Student: The target is a transposase IS200-like domain-containing protein from Gammaproteobacteria: MIRRSSPRPLYHITSRGDRREDSYRADGDRRMFLSLLADVCERFNWWGHAYCLMTNHYHLLMETPDGNLSKGMRHLNGVYTQRVNDVHSRCGHVFQGRYKAIIVQEEAYLKELARYIVLDPVRAQMVSQPEDWPWSSFRGTSHIGKIVYRT

The starting design is a 71-residue minibinder: EIKPKISIEEEGDNITIEIEFGDIEITARMSKKTAKEFIKILKEVGISKIKNPDQLIQFFLEIPKLIKKRQ

Backbone model:
Amino acid sequence: MIRRSSPRPLYHITSRGDRREDSYRADGDRRMFLSLLADVCERFNWWGHAYCLMTNHYHLLMETPDGNLSKGMRHLNGVYTQRVNDVHSRCGHVFQGRYKAIIVQEEAYLKELARYIVLDPVRAQMVSQPEDWPWSSFRGTSHIGKIVYRT
Amino acid sequence: EIKPKISIEEEGDNITIEIEFGDIEITARMSKKTAKEFIKILKEVGISKIKNPDQLIQFFLEIPKLIKKRQ
Repeated sequence: MIRRSSPRPLYHITSRGDRREDSYRADGDRRMFLSLLADVCERFNWWGHAYCLMTNHYHLLMETPDGNLSKGMRHLNGVYTQRVNDVHSRCGHVFQGRYKAIIVQEEAYLKELARYIVLDPVRAQMVSQPEDWPWSSFRGTSHIGKIVYRT
Repeated sequence: EIKPKISIEEEGDNITIEIEFGDIEITARMSKKTAKEFIKILKEVGISKIKNPDQLIQFFLEIPKLIKKRQ
């Protein structure tokens, strides 16, 4: 990994889906979201440090050197919503309202926060161990170009 | 027209600044000393002059640099 010369604009990003429906109705939906996330990272010069896709929300740990978090998130959420709605013949919102971005001010928190994110399925009692949830960065496997896993 | 909404919450010696703007809520936690400097910088720039969320994000990228210069 190449070290950056500027400060690290790093965010813990969360969103929540519509309470009436799951945000991901099939494994294909999660694969689509991750593919779009990779496209966003390429287009907007993002670095992904961790992620976890739950049933009705996501956690992302992203670095946005060019100050374009809002623009990239609009692309990600907007395109995903359009595609999922088209695939499932529905309309409306997939994710609830605003997404939250918490500024991560110290690199020392990066590892601990990444671990916290990938353990969410265990805390939510969806799986017993984090490696049993395929939709997080815990496994270290990614189909996402610029996303960099940290364990 | 979308305008930023700023909330400030004090918890012990720490300040949480939350800014809602369009589809994003940005949160930063800092010491009272750092928060005082952060608020001062926001007033100097004029929060009402921020047109979109990415301009607001640009502020969050620059403020740590300004605080470091004063140290």

Where do they meet?

Tutor: Binder strand 3 pairs with the target strand running from Y99 to I103. Binder helix 2 lies across the neighbouring surface, from the target helix at N68 to K71 over to P7 and P9. All structures and binding effects here are computed from modelled interfaces rather than measured.

Student: Take D23E/I26T. Binder loop residue D23 touches target Y99 and bonds to its backbone, while I26 in strand 3 meets target I103.

Tutor: This design is predicted to bind far worse than the start, with no reliable pose. Threonine may weaken a hydrophobic contact, or glutamate may disturb the turn; their effects cannot be separated.

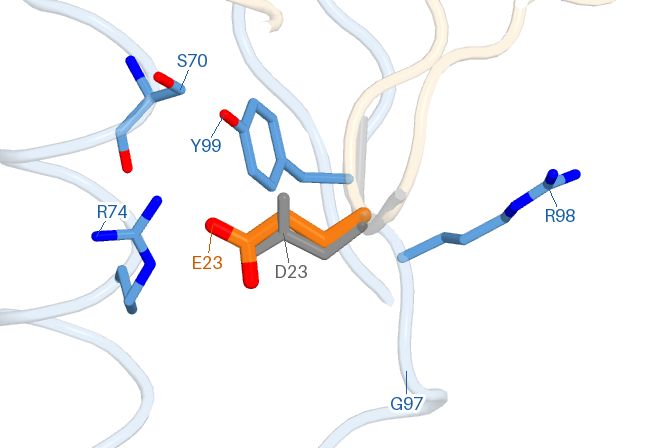
D23E, with the old side chain gray, the new one orange, and target residues including R74, R98 and Y99 blue. These views use one predicted model apiece and draw its polar contacts as dashes; the text goes by what most predictions agree on, which may be fewer bonds.

Student: What about D54W? In helix 2, D54 touches target N68 and S70 and hydrogen-bonds to the backbone of S70 and K71.

Tutor: Predicted affinity is much lower, and the binder's placement is uncertain. Aspartate probably caps the target helix by accepting bonds from exposed backbone NH groups, which tryptophan's side chain cannot do.

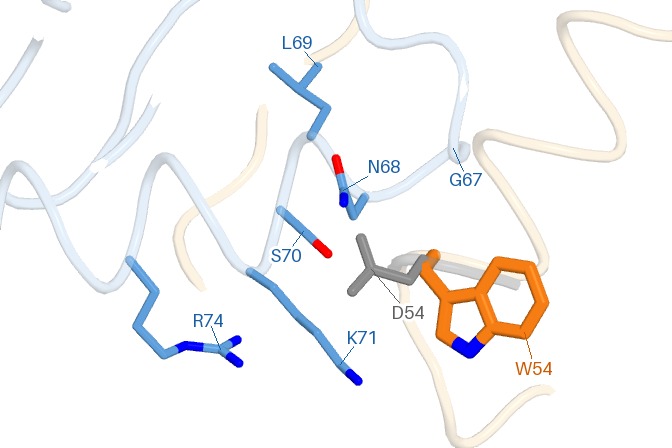
D54W beside target N68, S70 and K71.

Student: And T27K? In strand 3, T27 pairs with the backbone of target A101 and I103 and touches I102.

Tutor: The predicted effect is neutral. Lysine keeps those contacts but sits near the like charge of target K100, which binder E25 now touches. The preserved backbone pairing may explain the tolerance.

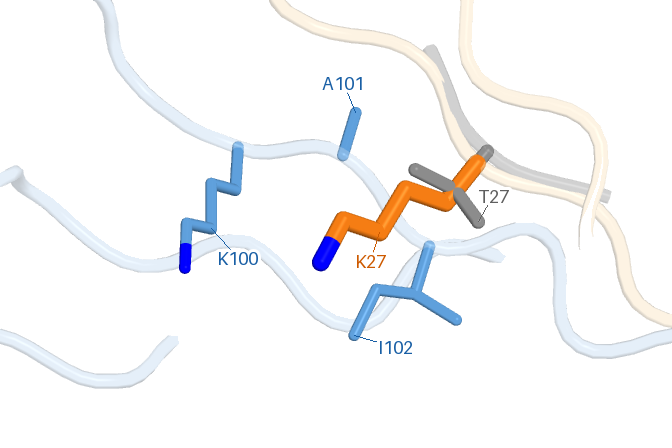
T27K beside target K100, A101 and I102.

Student: Further along, R29 makes a backbone hydrogen bond to target Q105. What does R29P do?

Tutor: It is predicted to bind about as well. Proline retains that bond, suggesting the arginine side chain contributes little.

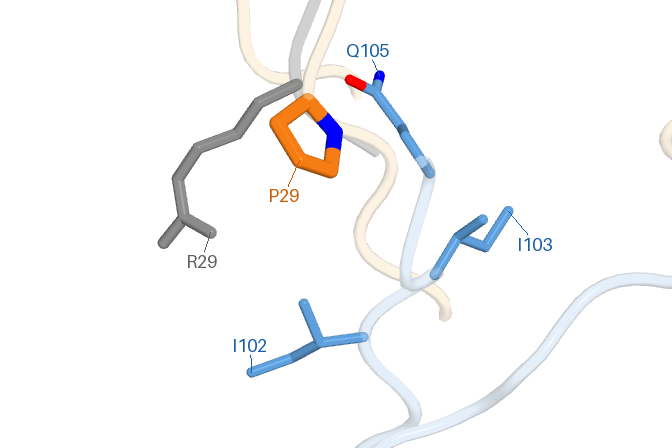
R29P beside target I103 and Q105.

Student: How about E25K/T27E? E25 pairs with the backbone of target Y99 and A101, and T27 continues the pairing beside I102.

Tutor: Predicted affinity is essentially unchanged. Both new residues touch target K100, and E27 forms a salt bridge with it. However, binder E20, G22 and D23 lose some contact with target R98 and Y99, possibly cancelling the gain.

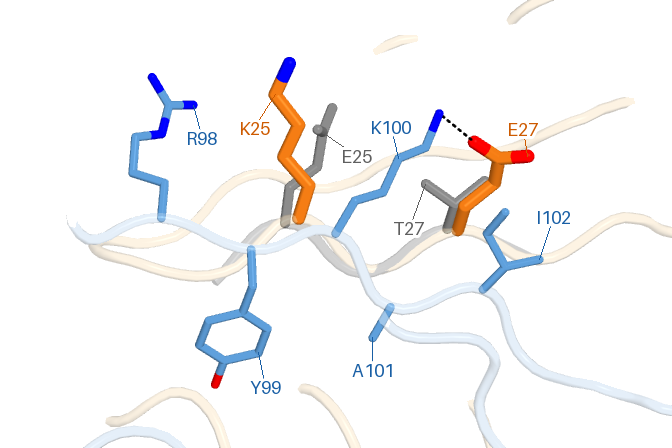
E25K/T27E beside target R98, K100 and I102.

Student: D54P/I57F replaces the aspartate bonded to the target helix, plus a helix 2 isoleucine touching target L69. What happens?

Tutor: It matches the start in silico. P54 loses the hydrogen bonds and touches target K71, while F57 spreads over Y11, L69 and S70. Binder Q58 gains a bond to target D66's backbone, and contacts around R98 rearrange. These gains may offset the lost cap, or proline may suit this early helix position.

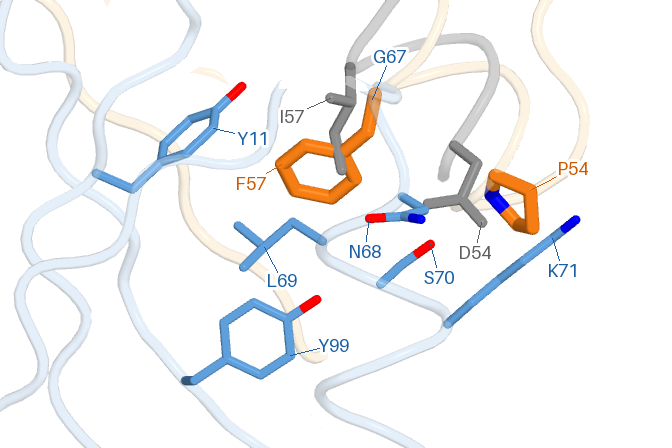
D54P/I57F beside target Y11, L69, S70 and K71.

Student: And I24Q/D54L? I24 in strand 3 rests against target Y99 and A101, and D54 supplies that apparent cap.

Tutor: The predicted effect is strongly negative, with no dependable pose. A hydrophobic contact turns polar and a hydrogen-bonding side chain turns hydrophobic; either could be responsible.

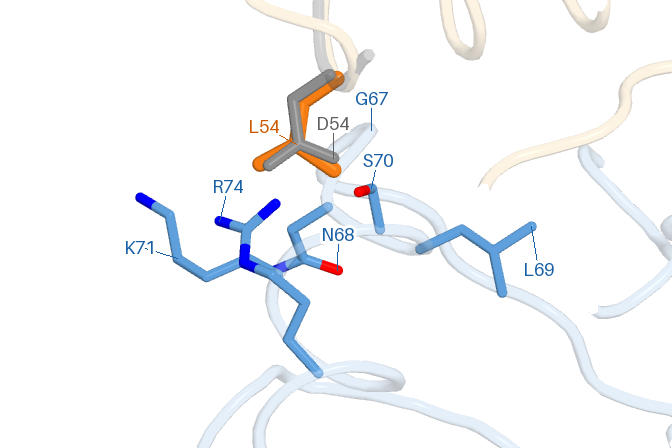
D54L laid onto the earlier design's pose, beside target N68, S70 and K71.

Student: What of I26Y/A28N in strand 3? I26 contacts target I103, which A28 only grazes.

Tutor: This design underperforms in silico. Y26 shifts to target A101 and N28 bonds to Q105, but binder I24, R29 and P53 lose contacts. The larger side chains may unsettle the strand's fit.

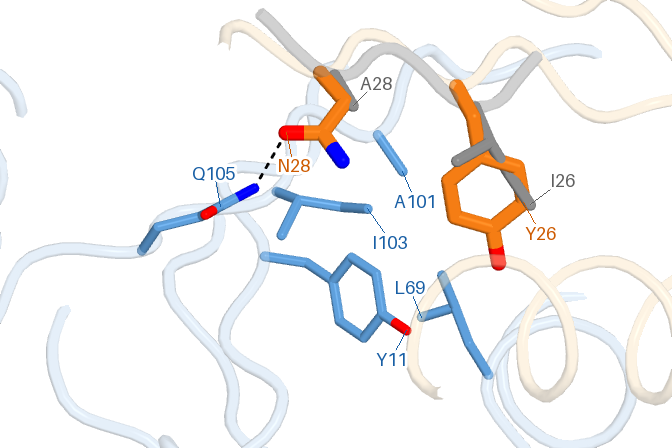
I26Y/A28N beside target A101, I103 and Q105.

Student: K65 in helix 2 lies against target P7. How does K65P fare?

Tutor: It is predicted to bind better, replacing the start as the running best. P65 has no persistent target contact in this model, so the contacts do not explain the gain.

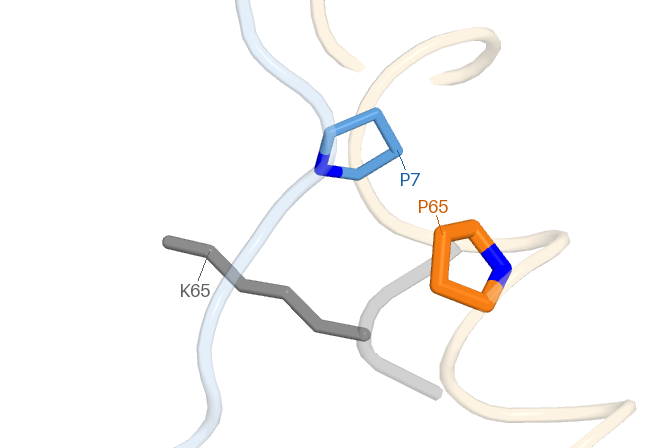
K65P beside target P7.

Student: On that background, what about L61N/P64L in the same helix? L61 touches target P9, while P64 has no consistent partner.

Tutor: Predicted affinity is higher, and both swaps carry forward. N61 hydrogen-bonds to target Y11, L64 brushes Q105, and binder K68 gains a bond to Q105. The new bonds may help, as may removing a helical proline, but neither swap is isolated.

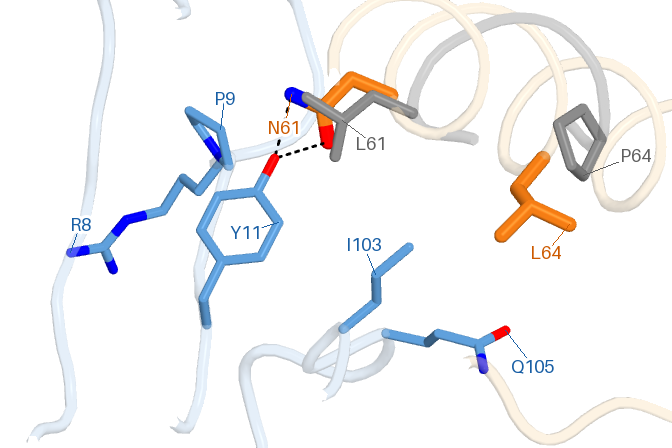
L61N/P64L beside target P9, Y11 and Q105.

Student: And T27V? T27 now touches target K100 alongside its backbone pairing.

Tutor: The predicted effect is positive, so V27 joins the running best. It keeps the pairing and contacts both target K100 and I102. Valine favors strands, and replacing a hydroxyl with a methyl probably suits I102 and lysine's hydrocarbon stem.

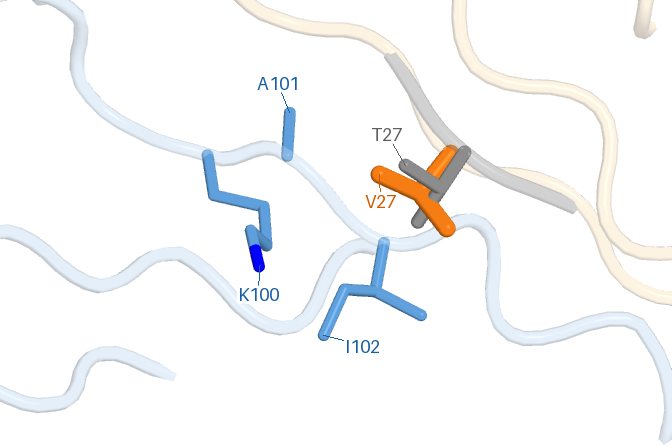
T27V beside target K100, A101 and I102.

Student: P53, early in helix 2, sits against target S70. What does P53L do?

Tutor: It is predicted to bind far worse. L53 still touches S70, but binder E20 and G22 lose their hold on target R98. Proline may shape the helix start and so help orient the binder, though the local contacts reveal little.

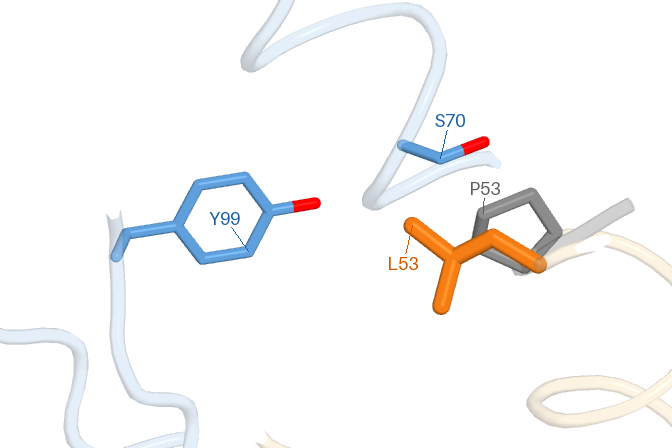
P53L beside target S70 and Y99.

Student: What about N61W, replacing the asparagine bonded to target Y11?

Tutor: It ties with the running best in silico, so N61 stays. Tryptophan also bonds to Y11 and covers target P7, R8, P9 and I103. More contact need not raise predicted affinity.

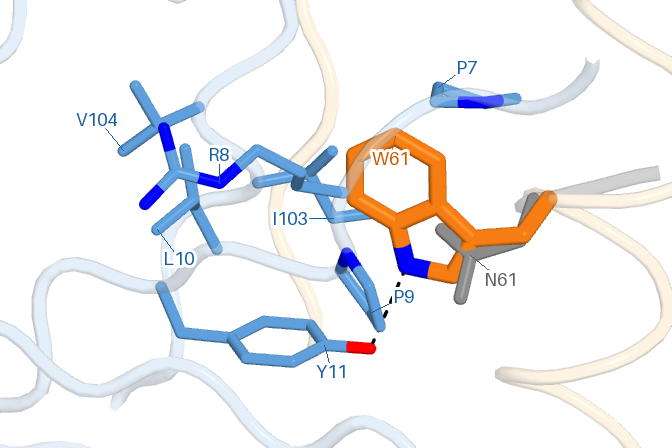
N61W beside target P7, R8, P9, Y11 and I103.

Student: And D23R/D54S? D23 pairs with target Y99, while D54 now bonds to the backbone of L69, S70 and K71.

Tutor: Predicted affinity is far lower. R23 keeps its pairing and touches target G97 and R98, but binder E20 and G22 lose R98. S54 bonds only to target S70. An incomplete cap and a positive charge near R98 are both plausible causes.

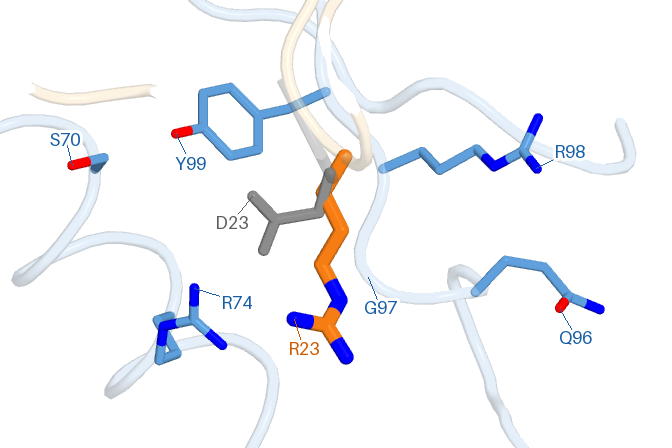
D23R beside target R74, G97, R98 and Y99.

Student: How does D54Y alone fare at that backbone-bonding position?

Tutor: It underperforms badly in silico. Y54 touches target K71 without the hydrogen bonds, and binder P53 and I57 lose contact with S70 and Y11 respectively. As with tryptophan, a bulky ring seems a poor substitute for the cap.

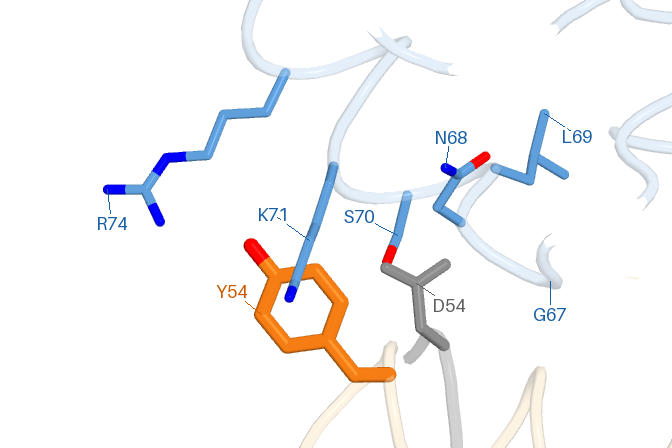
D54Y beside target L69, S70 and K71.

Student: What about E25Y? E25 pairs with the target strand and touches K100.

Tutor: Predicted affinity stays about level, and the swap is not kept. Y25 preserves those contacts and reaches target R16 and R98, while binder E20 and G22 lose some contact with R98. It looks like an even trade.

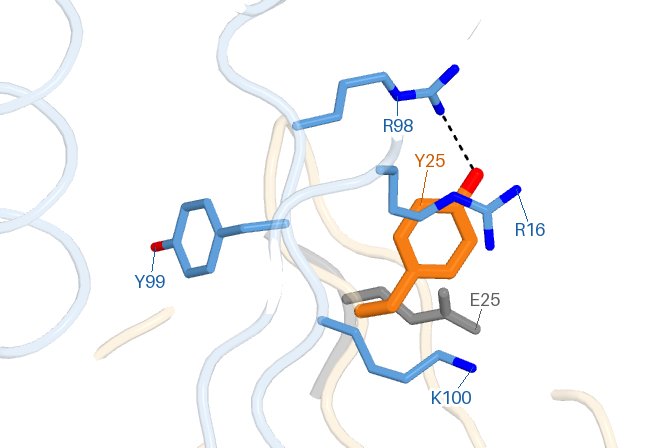
E25Y beside target R16, R98 and K100.

Student: And D23S/R29Q? These residues bond through their backbones to target Y99 and Q105 respectively.

Tutor: The predicted effect is negative. Both bonds survive, though binder E20 no longer nestles against target R98. Since R29P is tolerated, suspicion falls on losing D23's charge or turn geometry, but that is an inference.

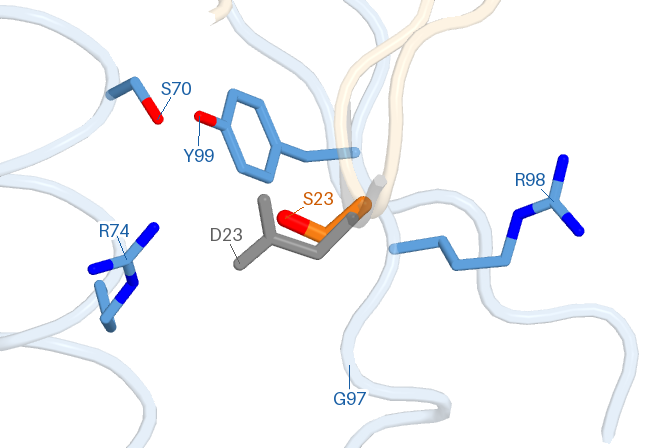
D23S beside target R74, R98 and Y99.

Student: I57 in helix 2 now touches target Y11 and L69. What does I57L do?

Tutor: It outperforms the running best in silico and is kept. Leucine touches the same residues, and binder N61 gains contact with target P9. Its different branching may fit better, and leucine generally favors helices more than isoleucine does.

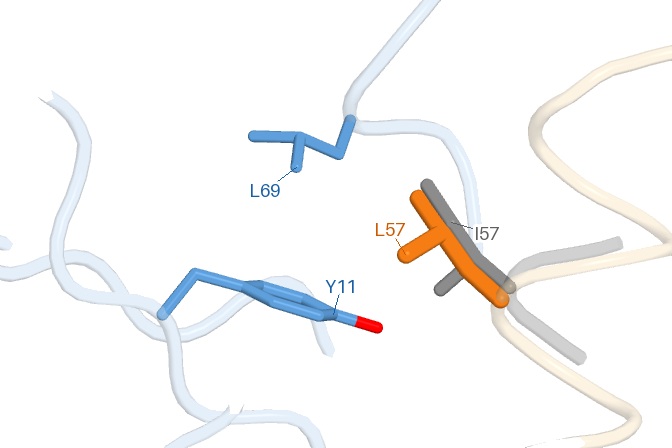
I57L beside target Y11 and L69.

Student: Which design is best overall?

Tutor: The one carrying T27V/I57L/L61N/P64L/K65P, which has a confidently modelled interface and is predicted to bind far better than the start: EIKPKISIEEEGDNITIEIEFGDIEIVARMSKKTAKEFIKILKEVGISKIKNPDQLLQFFNEILPLIKKRQ

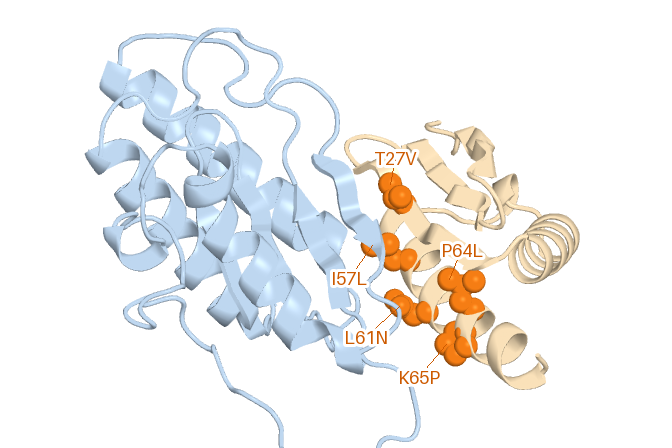
The final complex, with the target pale blue, the binder pale orange, and side chains that differ from the start as orange spheres.

Student: So what does this target want from a binder?

Tutor: The predictions favor a strand paired with target Y99 to I103, with hydrophobic side chains at binder positions 24, 26 and 27. They favor acidic residues nearby: in the final model, binder E20, D23 and E25 form salt bridges with target R98, R74 and R16 respectively, although position 25 tolerates other chemistry.

On helix 2, they favor proline at 53, aspartate at 54 to cap the target helix, leucine at 57 against target Y11 and L69, and F60 against I103. Position 61 suits a hydrogen-bonding partner for Y11, accompanied by L64, while P65 is favored for unclear reasons.

They argue against leucine at 53 and aromatic rings at 54. Replacing D23 or putting polar groups at 24, 26 and 28 also looks unfavorable, though that evidence comes only from paired swaps.